Antibody mutations at the surface of a Nonomuraea DUF4351 protein

Target, a DUF4351 domain-containing protein from Nonomuraea: MTFDFVREWVELGKARGKAKAILGFLESRNVPVPQEARERILACTDEATLMTWISRAATVTTADELFD

Starting antibody Fv: VH: EVQLLESGGGLVQPGGSLRLSCAASGFTFSDYAMSWVRQAPGKGLEWVSSISISGGRTYYADSVKGRFTISRDNSKNTLYLQMNSLRAEDTAVYYCARDFGRRRYSYFGGSVWGQGTTVTVSS VL: QAVLTQPASLSASPGASASLTCTLRSGISVGKYYIYWYQQKPGSPPQYLLRYYLDSVKQQGSGVPSRFSGSKDASANAGILLISGLQSEDEADYYCMILQNNSGVFGGGTKLTVL

Backbone model:
Amino acid sequence: MTFDFVREWVELGKARGKAKAILGFLESRNVPVPQEARERILACTDEATLMTWISRAATVTTADELFD
Amino acid sequence: EVQLLESGGGLVQPGGSLRLSCAASGFTFSDYAMSWVRQAPGKGLEWVSSISISGGRTYYADSVKGRFTISRDNSKNTLYLQMNSLRAEDTAVYYCARDFGRRRYSYFGGSVWGQGTTVTVSS
Amino acid sequence: QAVLTQPASLSASPGASASLTCTLRSGISVGKYYIYWYQQKPGSPPQYLLRYYLDSVKQQGSGVPSRFSGSKDASANAGILLISGLQSEDEADYYCMILQNNSGVFGGGTKLTVL
């Protein structure tokens, strides 16, 4: 493995972990998550965006409010 | 008032090209994802293509992939559809559609529609 | 095998209610999707009416009367647009749509006639 491949693999793993954490928070809070919102959360690879959504996942009442 | 106005339609032979434009007014264009939807004469609605707020992500129906290119110029509040290698089945009214306001999660929701521009592909 | 199936036509009387169905293909659960609804009158572009996921998770289009409402019939795997108090101006084509894989997928449309 090259450094670039390993670094890319680590960043993908971090993003996927954050996306799963967001979904886990919403599920534990019984916030409904339409399929289109689930797909958007799982597809996101941008670290800053995922961090923003993690912070919002604790307080939103609808999944749509994550994306504001 | 929020308005979308399409232009650039016309009559073209198979294999030809057209570029459609959609001029947006009455809202902050750069805050919305945008889409093209078409309707063949006497038929239903068909999604064609969508573009993200920044223009960094584009999506296409299988029927148009490789032939059509969606783009946007946020400084001109304008959405574009470059249509190449046109076929008879591309004959339709083409609508420009805006996604929902302060929710940015959807690449297509069709909350506001233009009046349409007609493309006819015929020998 | 269309993803969304709508009856081609429906008739109802002024003042009555119309129930328009949008059935998802087997293997695609209605419970997972917002169901979007659009109205189109002849010679005009479509207009957004509403979207429905759950009674607590839904959105009415700006200026759309409350006599238009959405629901779902899970046993039929269908979204439903209910139009109560039908008026002559409700005569139009009605389309449902879902967002799947970052794409809009439309039903074939239902022509509603108000007699």
């Amino acid at each position: 493995m090259t450094f670039d491949f390993v670094r890319e693999w680590v960043e993908l793993g971090k993003a996927r972990g954050k996306a799963k954490a967001i979904l886990g928070f919403l599920e534990s809070r019984n916030v409904p998550v339409p399929q289109e919102a689930r797909e958007r959360i799982l597809a996101c690879t941008d670290e800053a965006t995922l961090m923003t959504w993690i912070s919002r996942a604790a307080t939103v009442t609808t999944a749509d409010e994550l994306f504001d | 008032e929020v308005q979308l106005l399409e232009s650039g339609g016309g009559l073209v032979q198979p294999g030809g090209s057209l570029r459609l434009s959609c001029a947006a007014s009455g809202f902050t264009f750069s805050d919305y994802a945008m889409s093209w939807v078409r309707q063949a004469p006497g038929k239903g609605l068909e999604w064609v293509s969508s573009i993200s707020i920044s223009g960094g992500r584009t999506y296409y129906a299988d029927s148009v992939k490789g032939r059509f290119t969606i783009s946007r110029d946020n400084s001109k509040n304008t959405l574009y559809l470059q249509m190449n290698s046109l076929r008879a089945e591309d004959t339709a009214v083409y609508y420009c559609a805006r996604d929902f306001g302060r929710r940015r999660y959807s690449y297509f929701g069709g909350s506001v529609w233009g009046q349409g521009t007609t493309v006819t592909v015929s020998s | 095998q269309a993803v969304l199936t709508q009856p081609a036509s429906l008739s109802a009387s002024p003042g009555a209610s119309a129930s328009l169905t949008c059935t998802l293909r087997s293997g695609i659960s209605v419970g997972k999707y917002y169901i979007y609804w659009y109205q189109q009158k002849p010679g005009s572009p479509p207009q957004y009416l509403l979207r429905y996921y759950l009674d607590s998770v839904k959105q009415q289009g700006s200026g759309v009367p409350s006599r238009f409402s959405g629901s779902k019939d899970a046993s039929a795997n269908a979204g439903i647009l209910l139009i109560s108090g039908l008026q002559s101006e409700d005569e139009a084509d009605y389309y449902c749509m879902i967002l799947q894989n970052n794409s809009g997928v439309f039903g074939g449309g239902t022509k509603l006639t108000v007699l």

The structures here were modelled, and every effect on binding was computed from them rather than measured. Numbering is sequential along each chain. Antibody residues carry the prefix VH or VL, and residues without one belong to the target.

The site combined a loop at Pro32 to Pro34 with the helical residues Gln35, Glu36, Glu39, Arg40, Asp64 and Phe67. At the start, CDR-L2 covered the prolines, CDR-L1 and CDR-L3 surrounded Glu36, and CDR-H3 reached Arg40, Asp64 and Phe67. Framework residue VL Arg51 formed a salt bridge with Asp64. Each candidate was built on and compared with the baseline, the best design so far.

1. The first candidate carried VH Tyr105Met/VL Tyr53Met. In CDR-H3, VH Tyr105 had rested against Asp64 and Phe67, its backbone hydrogen-bonded to Arg40. In CDR-L2, VL Tyr53 had covered both prolines and bonded to the Val33 backbone. Introducing the pair gave no real shift in predicted binding, and the baseline stayed. VH Met105 only grazed Arg40, while VL Met53 kept Pro34. The contacts did not explain why these losses cost so little.

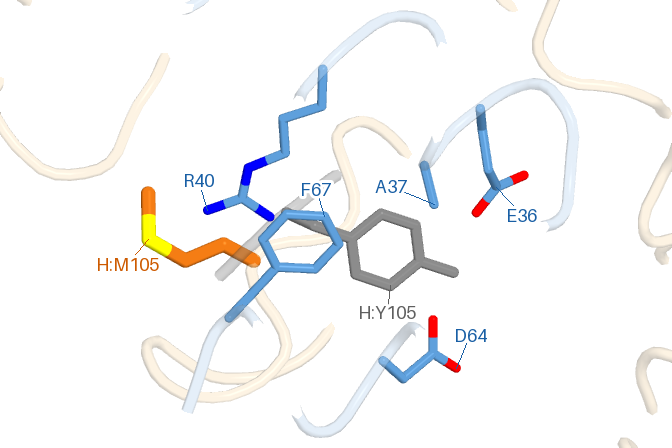
VH Tyr105Met, with the old side chain gray, the new one orange, and target residues including Arg40, Asp64 and Phe67 blue. Only one of the repeated predictions is pictured each time, with dashes for its possible hydrogen bonds; the description keeps to bonds found in a majority of the models.

2. VH Tyr105Asn/VL Tyr34Phe changed the same CDR-H3 tyrosine and one in CDR-L1 that had touched Pro34, Glu36 and Asp64, hydrogen-bonding to the last. The binder bearing them was predicted to underperform the baseline and was dropped. It could not be placed reliably on the target, so blaming the lost ring or hydroxyl would be conjecture.

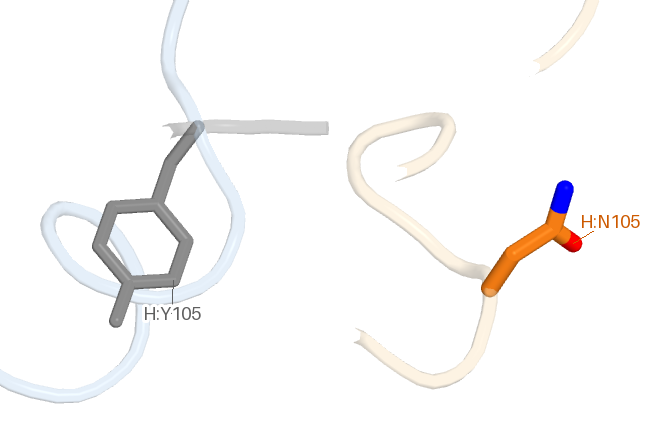
VH Tyr105Asn, with the old binder overlaid on the new pose and no target residue near enough to draw.

3. VH Tyr105Leu/VL Asn102Asp again replaced the ring beside Asp64 and Phe67, along with a CDR-L3 amide that had brushed Glu39. With these mutations, the modelled complex seemed about as tightly bound, and neither was carried forward. VH Leu105 kept only Asp64, and VL Asp102 still just brushed Glu39. The new charge apparently found no partner.

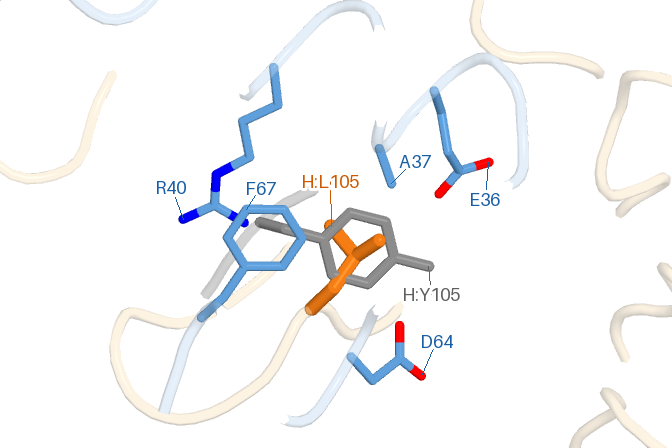
VH Tyr105Leu with target Glu36, Arg40, Asp64 and Phe67.

4. Next came VH Arg104Lys/VL Asn102Asp. The CDR-H3 arginine had bonded to Arg40 through its backbone, and the asparagine had lightly touched Glu39. The computed effect was favorable for binding, and this became the baseline. VL Asp102 now formed a salt bridge with Arg40, VH Lys104 skimmed Phe67 and Asp68, and VL Tyr34 lost its hydrogen bond to Asp64. The charge pair plausibly helped, but the same aspartate had not formed it in candidate 3, so its value seemed to depend on CDR-H3.

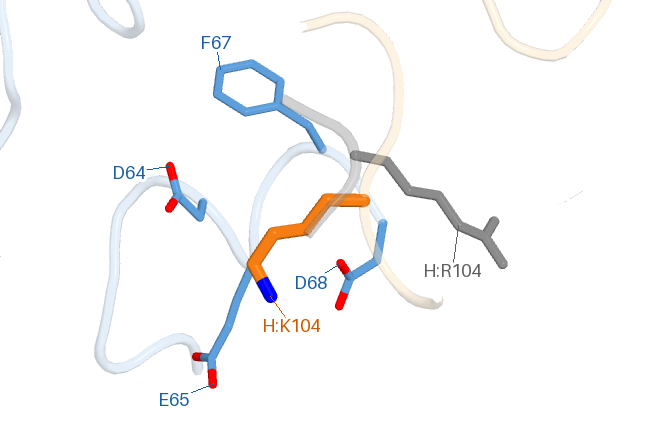
VH Arg104Lys with target Asp64, Glu65, Phe67 and Asp68, the old binder overlaid on the new pose.

5. VL Lys32Gly/VL Val57Leu altered a CDR-L1 lysine, bonded backbone to backbone with Gln35, and a CDR-L2 valine lying against Pro32. This set stood above the baseline in predicted binding and replaced it. VL Gly32 preserved the bond, which needed no side chain. VL Leu57 reached Thr62 as well as Pro32, while VL Tyr53 left Pro32. The longer leucine may have filled this patch better, although neither mutation was tested alone.

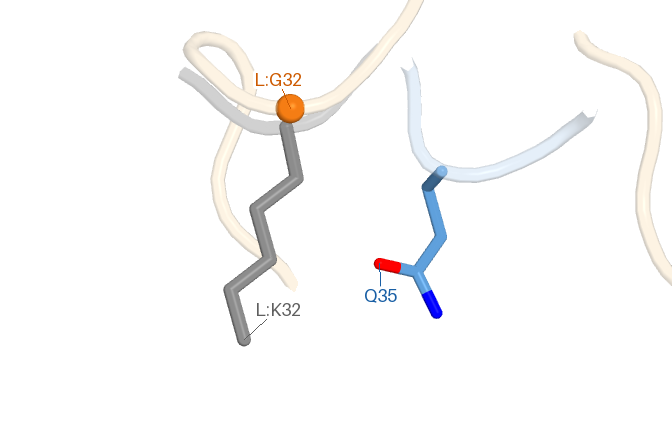
VL Lys32Gly with target Gln35.

6. VH Gly56Asp/VH Phe100Ile changed positions in CDR-H2 and CDR-H3 that had no persistent target contact. Predicted binding improved, and both mutations joined the baseline. Neither new residue steadily touched the target, but VH Lys104 gained a backbone-to-backbone hydrogen bond with Phe67, and the VH Tyr105 backbone regained its bond to Arg40. An indirect effect on the shape of CDR-H3 seemed plausible.

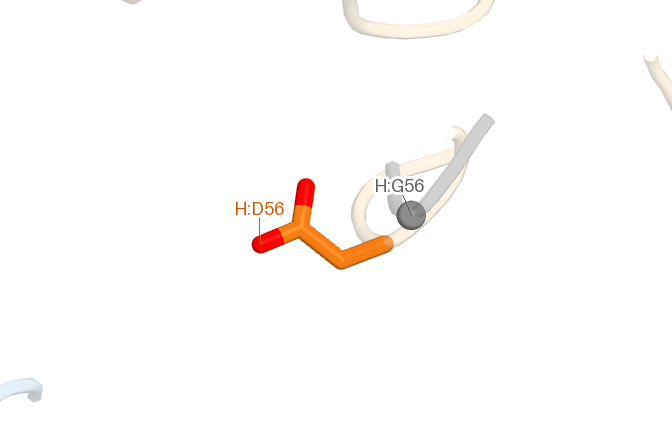
VH Gly56Asp, with no target residue near enough to draw.

7. VH Lys104Ser/VL Gly32Asp replaced the residues whose backbones paired with Phe67 and Gln35, respectively. Introducing them brought a large decline in predicted binding, and the baseline stayed. VL Asp32 kept its bond, but VH Ser104 merely grazed Phe67. VH Tyr105 left Thr49 and Trp53, which it had come to rest on, for Arg40, and the VL Asp102 salt bridge broke. A rearranged CDR-H3 was the likely cost.

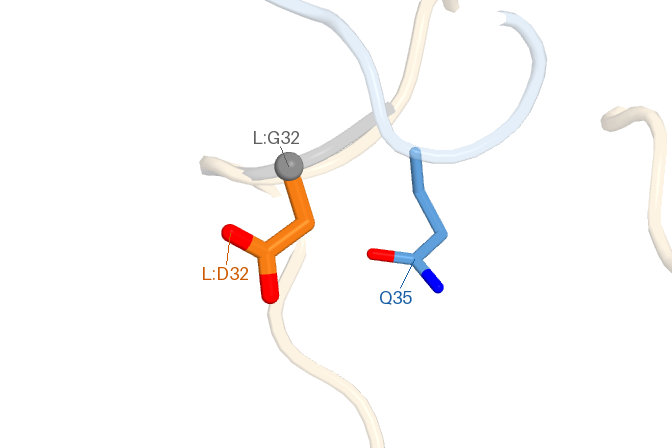
VL Gly32Asp with target Gln35.

8. VL Leu57Val/VL Leu99Ser shortened two leucines, one against Pro32 and Thr62, the other in CDR-L3 against Glu36. This binder was predicted to fall far short of the baseline and was discarded. VL Val57 lost Thr62, VL Ser99 still met Glu36, and VL Tyr53 regained Pro32. VH Tyr105 leaned on Arg40 but lost its bond to it and its Thr49 contact, and the VL Asp102 salt bridge disappeared. The smaller side chains may have let the interface shift.

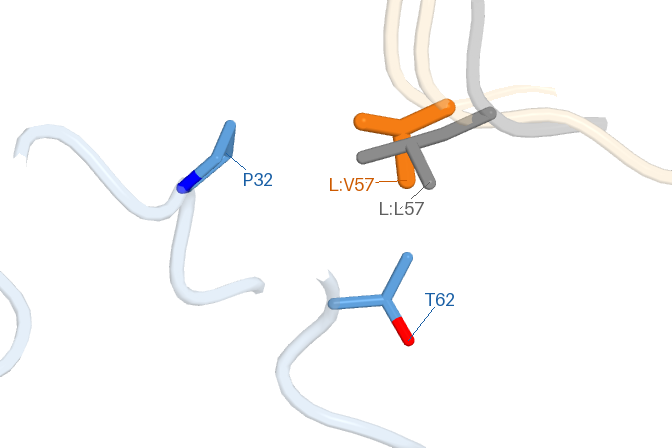
VL Leu57Val with target Pro32 and Thr62.

9. VH Arg57Glu/VL Tyr34Phe reversed a CDR-H2 charge that had skimmed Thr49 and removed the hydroxyl from the ring on Pro34 and Glu36. The modelled complex seemed much more loosely bound, so the baseline stood. No dependable pose emerged to explain it. Candidate 2 had shared VL Tyr34Phe and also fared poorly, which cast suspicion on that mutation without isolating it.

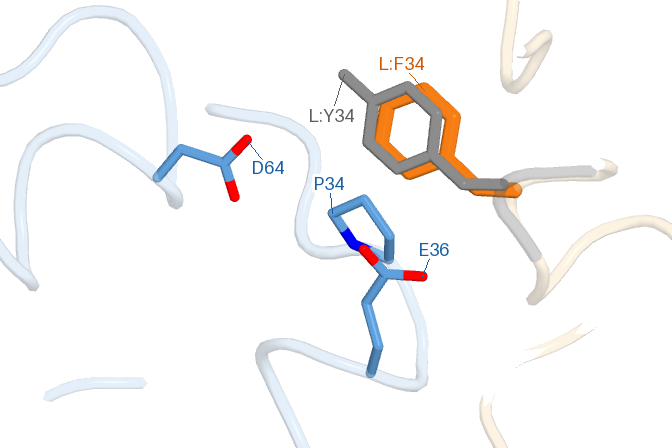
VL Tyr34Phe with target Pro34, Glu36 and Asp64.

10. VL Tyr36Val/VL Asp102Trp replaced a CDR-L1 tyrosine that had touched and hydrogen-bonded to Glu36, plus the charge partner of Arg40. The computed effect was strongly unfavorable, and the pair was dropped. The pose was too uncertain to read, but valine lacks a hydroxyl and tryptophan a charge, so both polar interactions were presumably lost.

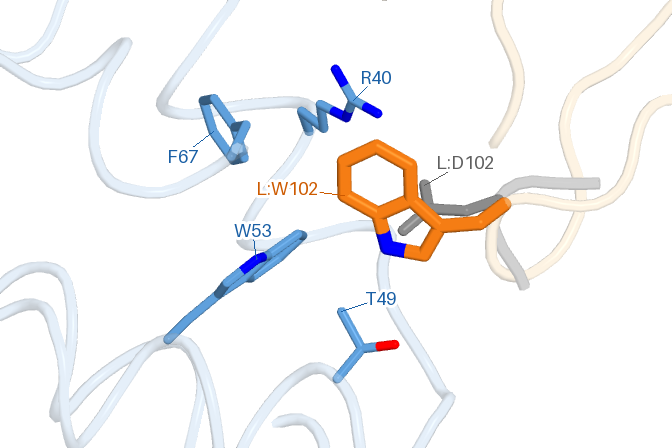
VL Asp102Trp with target Arg40, Thr49, Trp53 and Phe67, the old binder overlaid on the new pose.

11. VL Leu99Gln/VL Asp102Trp changed the CDR-L3 residues facing Glu36 and Arg40. This set stood far below the baseline in predicted binding and was not kept. Again the placement was unreliable. A bulky neutral ring may be a poor substitute for the acid, though the glutamine could also have contributed.

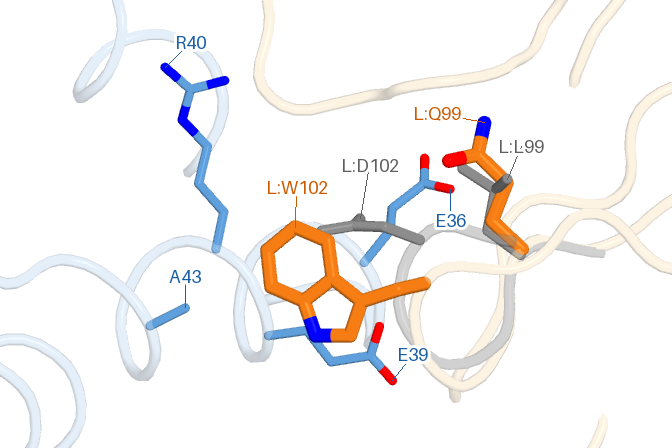
VL Leu99Gln/VL Asp102Trp with target Glu36, Glu39, Arg40 and Ala43, the old binder overlaid on the new pose.

12. VL Tyr53Phe/VL Leu99Glu altered side chains lying against Pro34 and Glu36, respectively. Predicted binding worsened sharply, leaving the baseline in place. No trustworthy contacts could be assigned, but repulsion between the new glutamate and Glu36 was one possible cause.

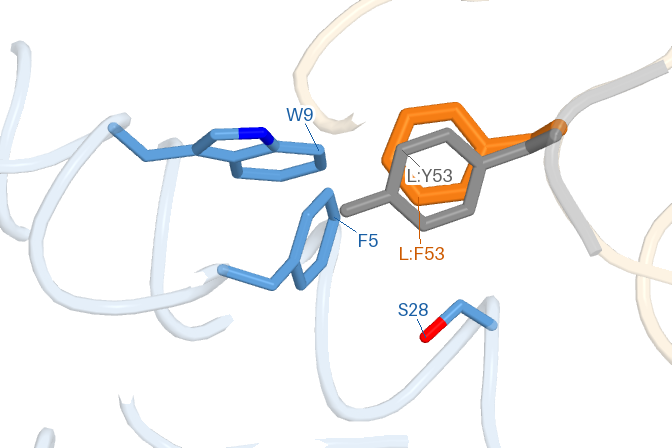
VL Tyr53Phe with target Phe5, Trp9 and Ser28, the old binder overlaid on the new pose.

13. VL Asn101Phe/VL Asp102Asn changed CDR-L3 neighbors, the first bonded by its backbone to Glu39 and the second paired with Arg40. Introducing them produced a steep fall in expected binding, and neither was kept. VL Phe101 retained the bond and added packing against Glu39, while VL Asn102 only brushed that residue. Asparagine resembles aspartate in size, so the missing charge was a likely cause, though the phenylalanine was not ruled out.

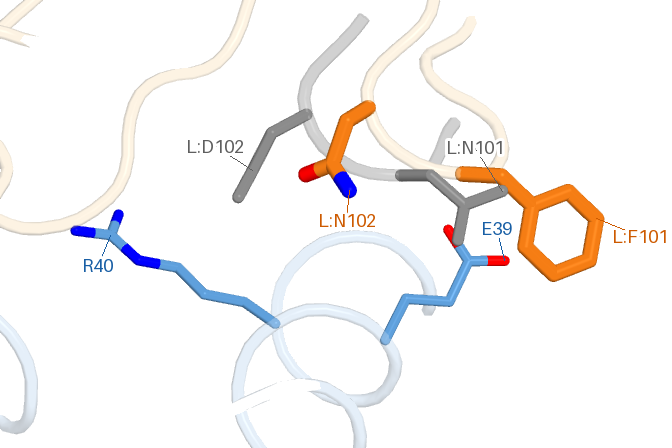
VL Asn101Phe/VL Asp102Asn with target Glu39 and Arg40.

14. VL Tyr34Gln/VL Asp102Leu replaced the ring on Pro34 and Glu36 and the acid facing Arg40. The binder bearing them was predicted to underperform the baseline by a wide margin and was set aside. VL Gln34 hydrogen-bonded to Glu36, VL Leu102 touched Glu39 and Arg40 with a backbone bond to the former, and CDR-L2 gained contacts from Pro32 to Pro34. However, VH Lys104 lost its Phe67 bond, and VH Tyr105 left Thr49 and Trp53. The gains apparently could not repay these losses and the missing salt bridge.

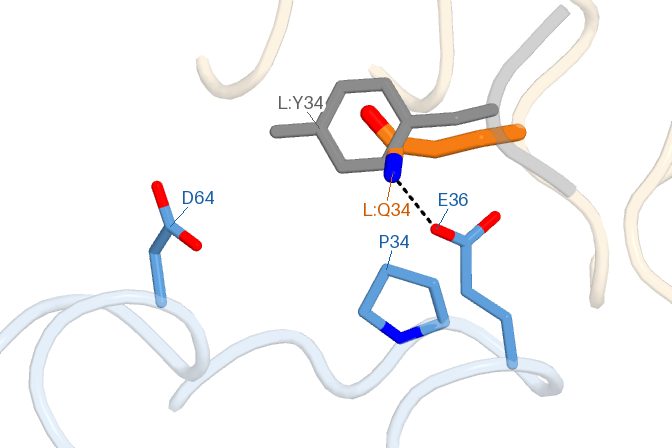
VL Tyr34Gln with target Pro34, Glu36 and Asp64.

15. VH Tyr105Leu/VL Tyr53Met exchanged one ring spanning Thr49, Trp53 and Phe67 and another resting on Pro34. The modelled complex seemed far more loosely bound, and the baseline stayed. VH Leu105 kept Trp53, Phe67 and the backbone bond to Arg40 but missed Thr49. VL Met53 held Pro34, and VH Lys104 lost its Phe67 bond. Each mutation had been tolerated in an earlier pair, suggesting that the interface had since grown more dependent on at least one ring.

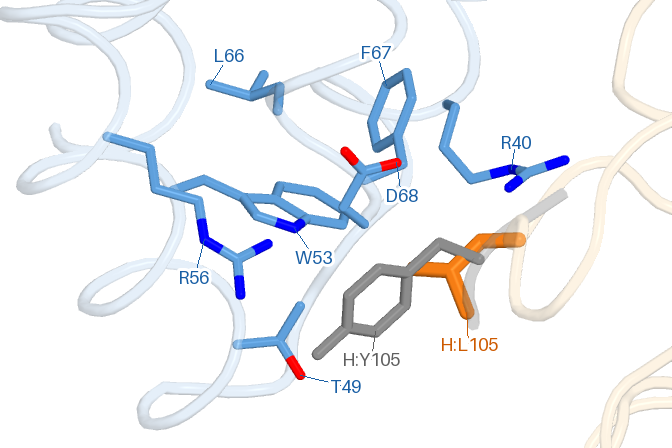
VH Tyr105Leu with target residues including Arg40, Thr49, Trp53 and Phe67.

The best design overall was candidate 6, carrying VH Gly56Asp/Phe100Ile/Arg104Lys and VL Lys32Gly/Val57Leu/Asn102Asp. It was predicted to bind far better than the start, with moderate confidence in its modelled interface.

Final sequences: VH: EVQLLESGGGLVQPGGSLRLSCAASGFTFSDYAMSWVRQAPGKGLEWVSSISISGDRTYYADSVKGRFTISRDNSKNTLYLQMNSLRAEDTAVYYCARDIGRRKYSYFGGSVWGQGTTVTVSS VL: QAVLTQPASLSASPGASASLTCTLRSGISVGGYYIYWYQQKPGSPPQYLLRYYLDSLKQQGSGVPSRFSGSKDASANAGILLISGLQSEDEADYYCMILQNDSGVFGGGTKLTVL

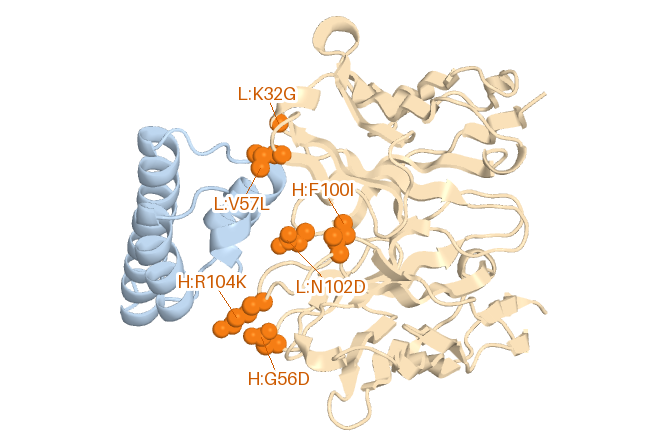
The final complex, with the target pale blue, the binder pale orange and the side chains that differ from the start as orange spheres.

For this target, the predictions favored complementary charges: aspartate at VL 102 facing Arg40, alongside VL Arg51, never varied, facing Asp64. Around Glu36 they favored tyrosines at VL 34 and VL 36 and leucine at VL 99. The proline loop suited nonpolar packing from VL Tyr53, VL Leu54 and VL Leu57, the last long enough to reach Thr62. In CDR-H3, they favored tyrosine at VH 105 across Thr49, Trp53 and Phe67, with the VH Lys104 backbone bonded to Phe67. Backbone bonds also held Gln35, where VL Gly32 sufficed, and Glu39, through VL Asn101.

The predictions argued against neutral residues at VL 102, polar or acidic ones at VL 99, and trimming the interface tyrosines of the final design, even where new contacts appeared in exchange. Because mutations always came in pairs, each preference at a single position remained an inference.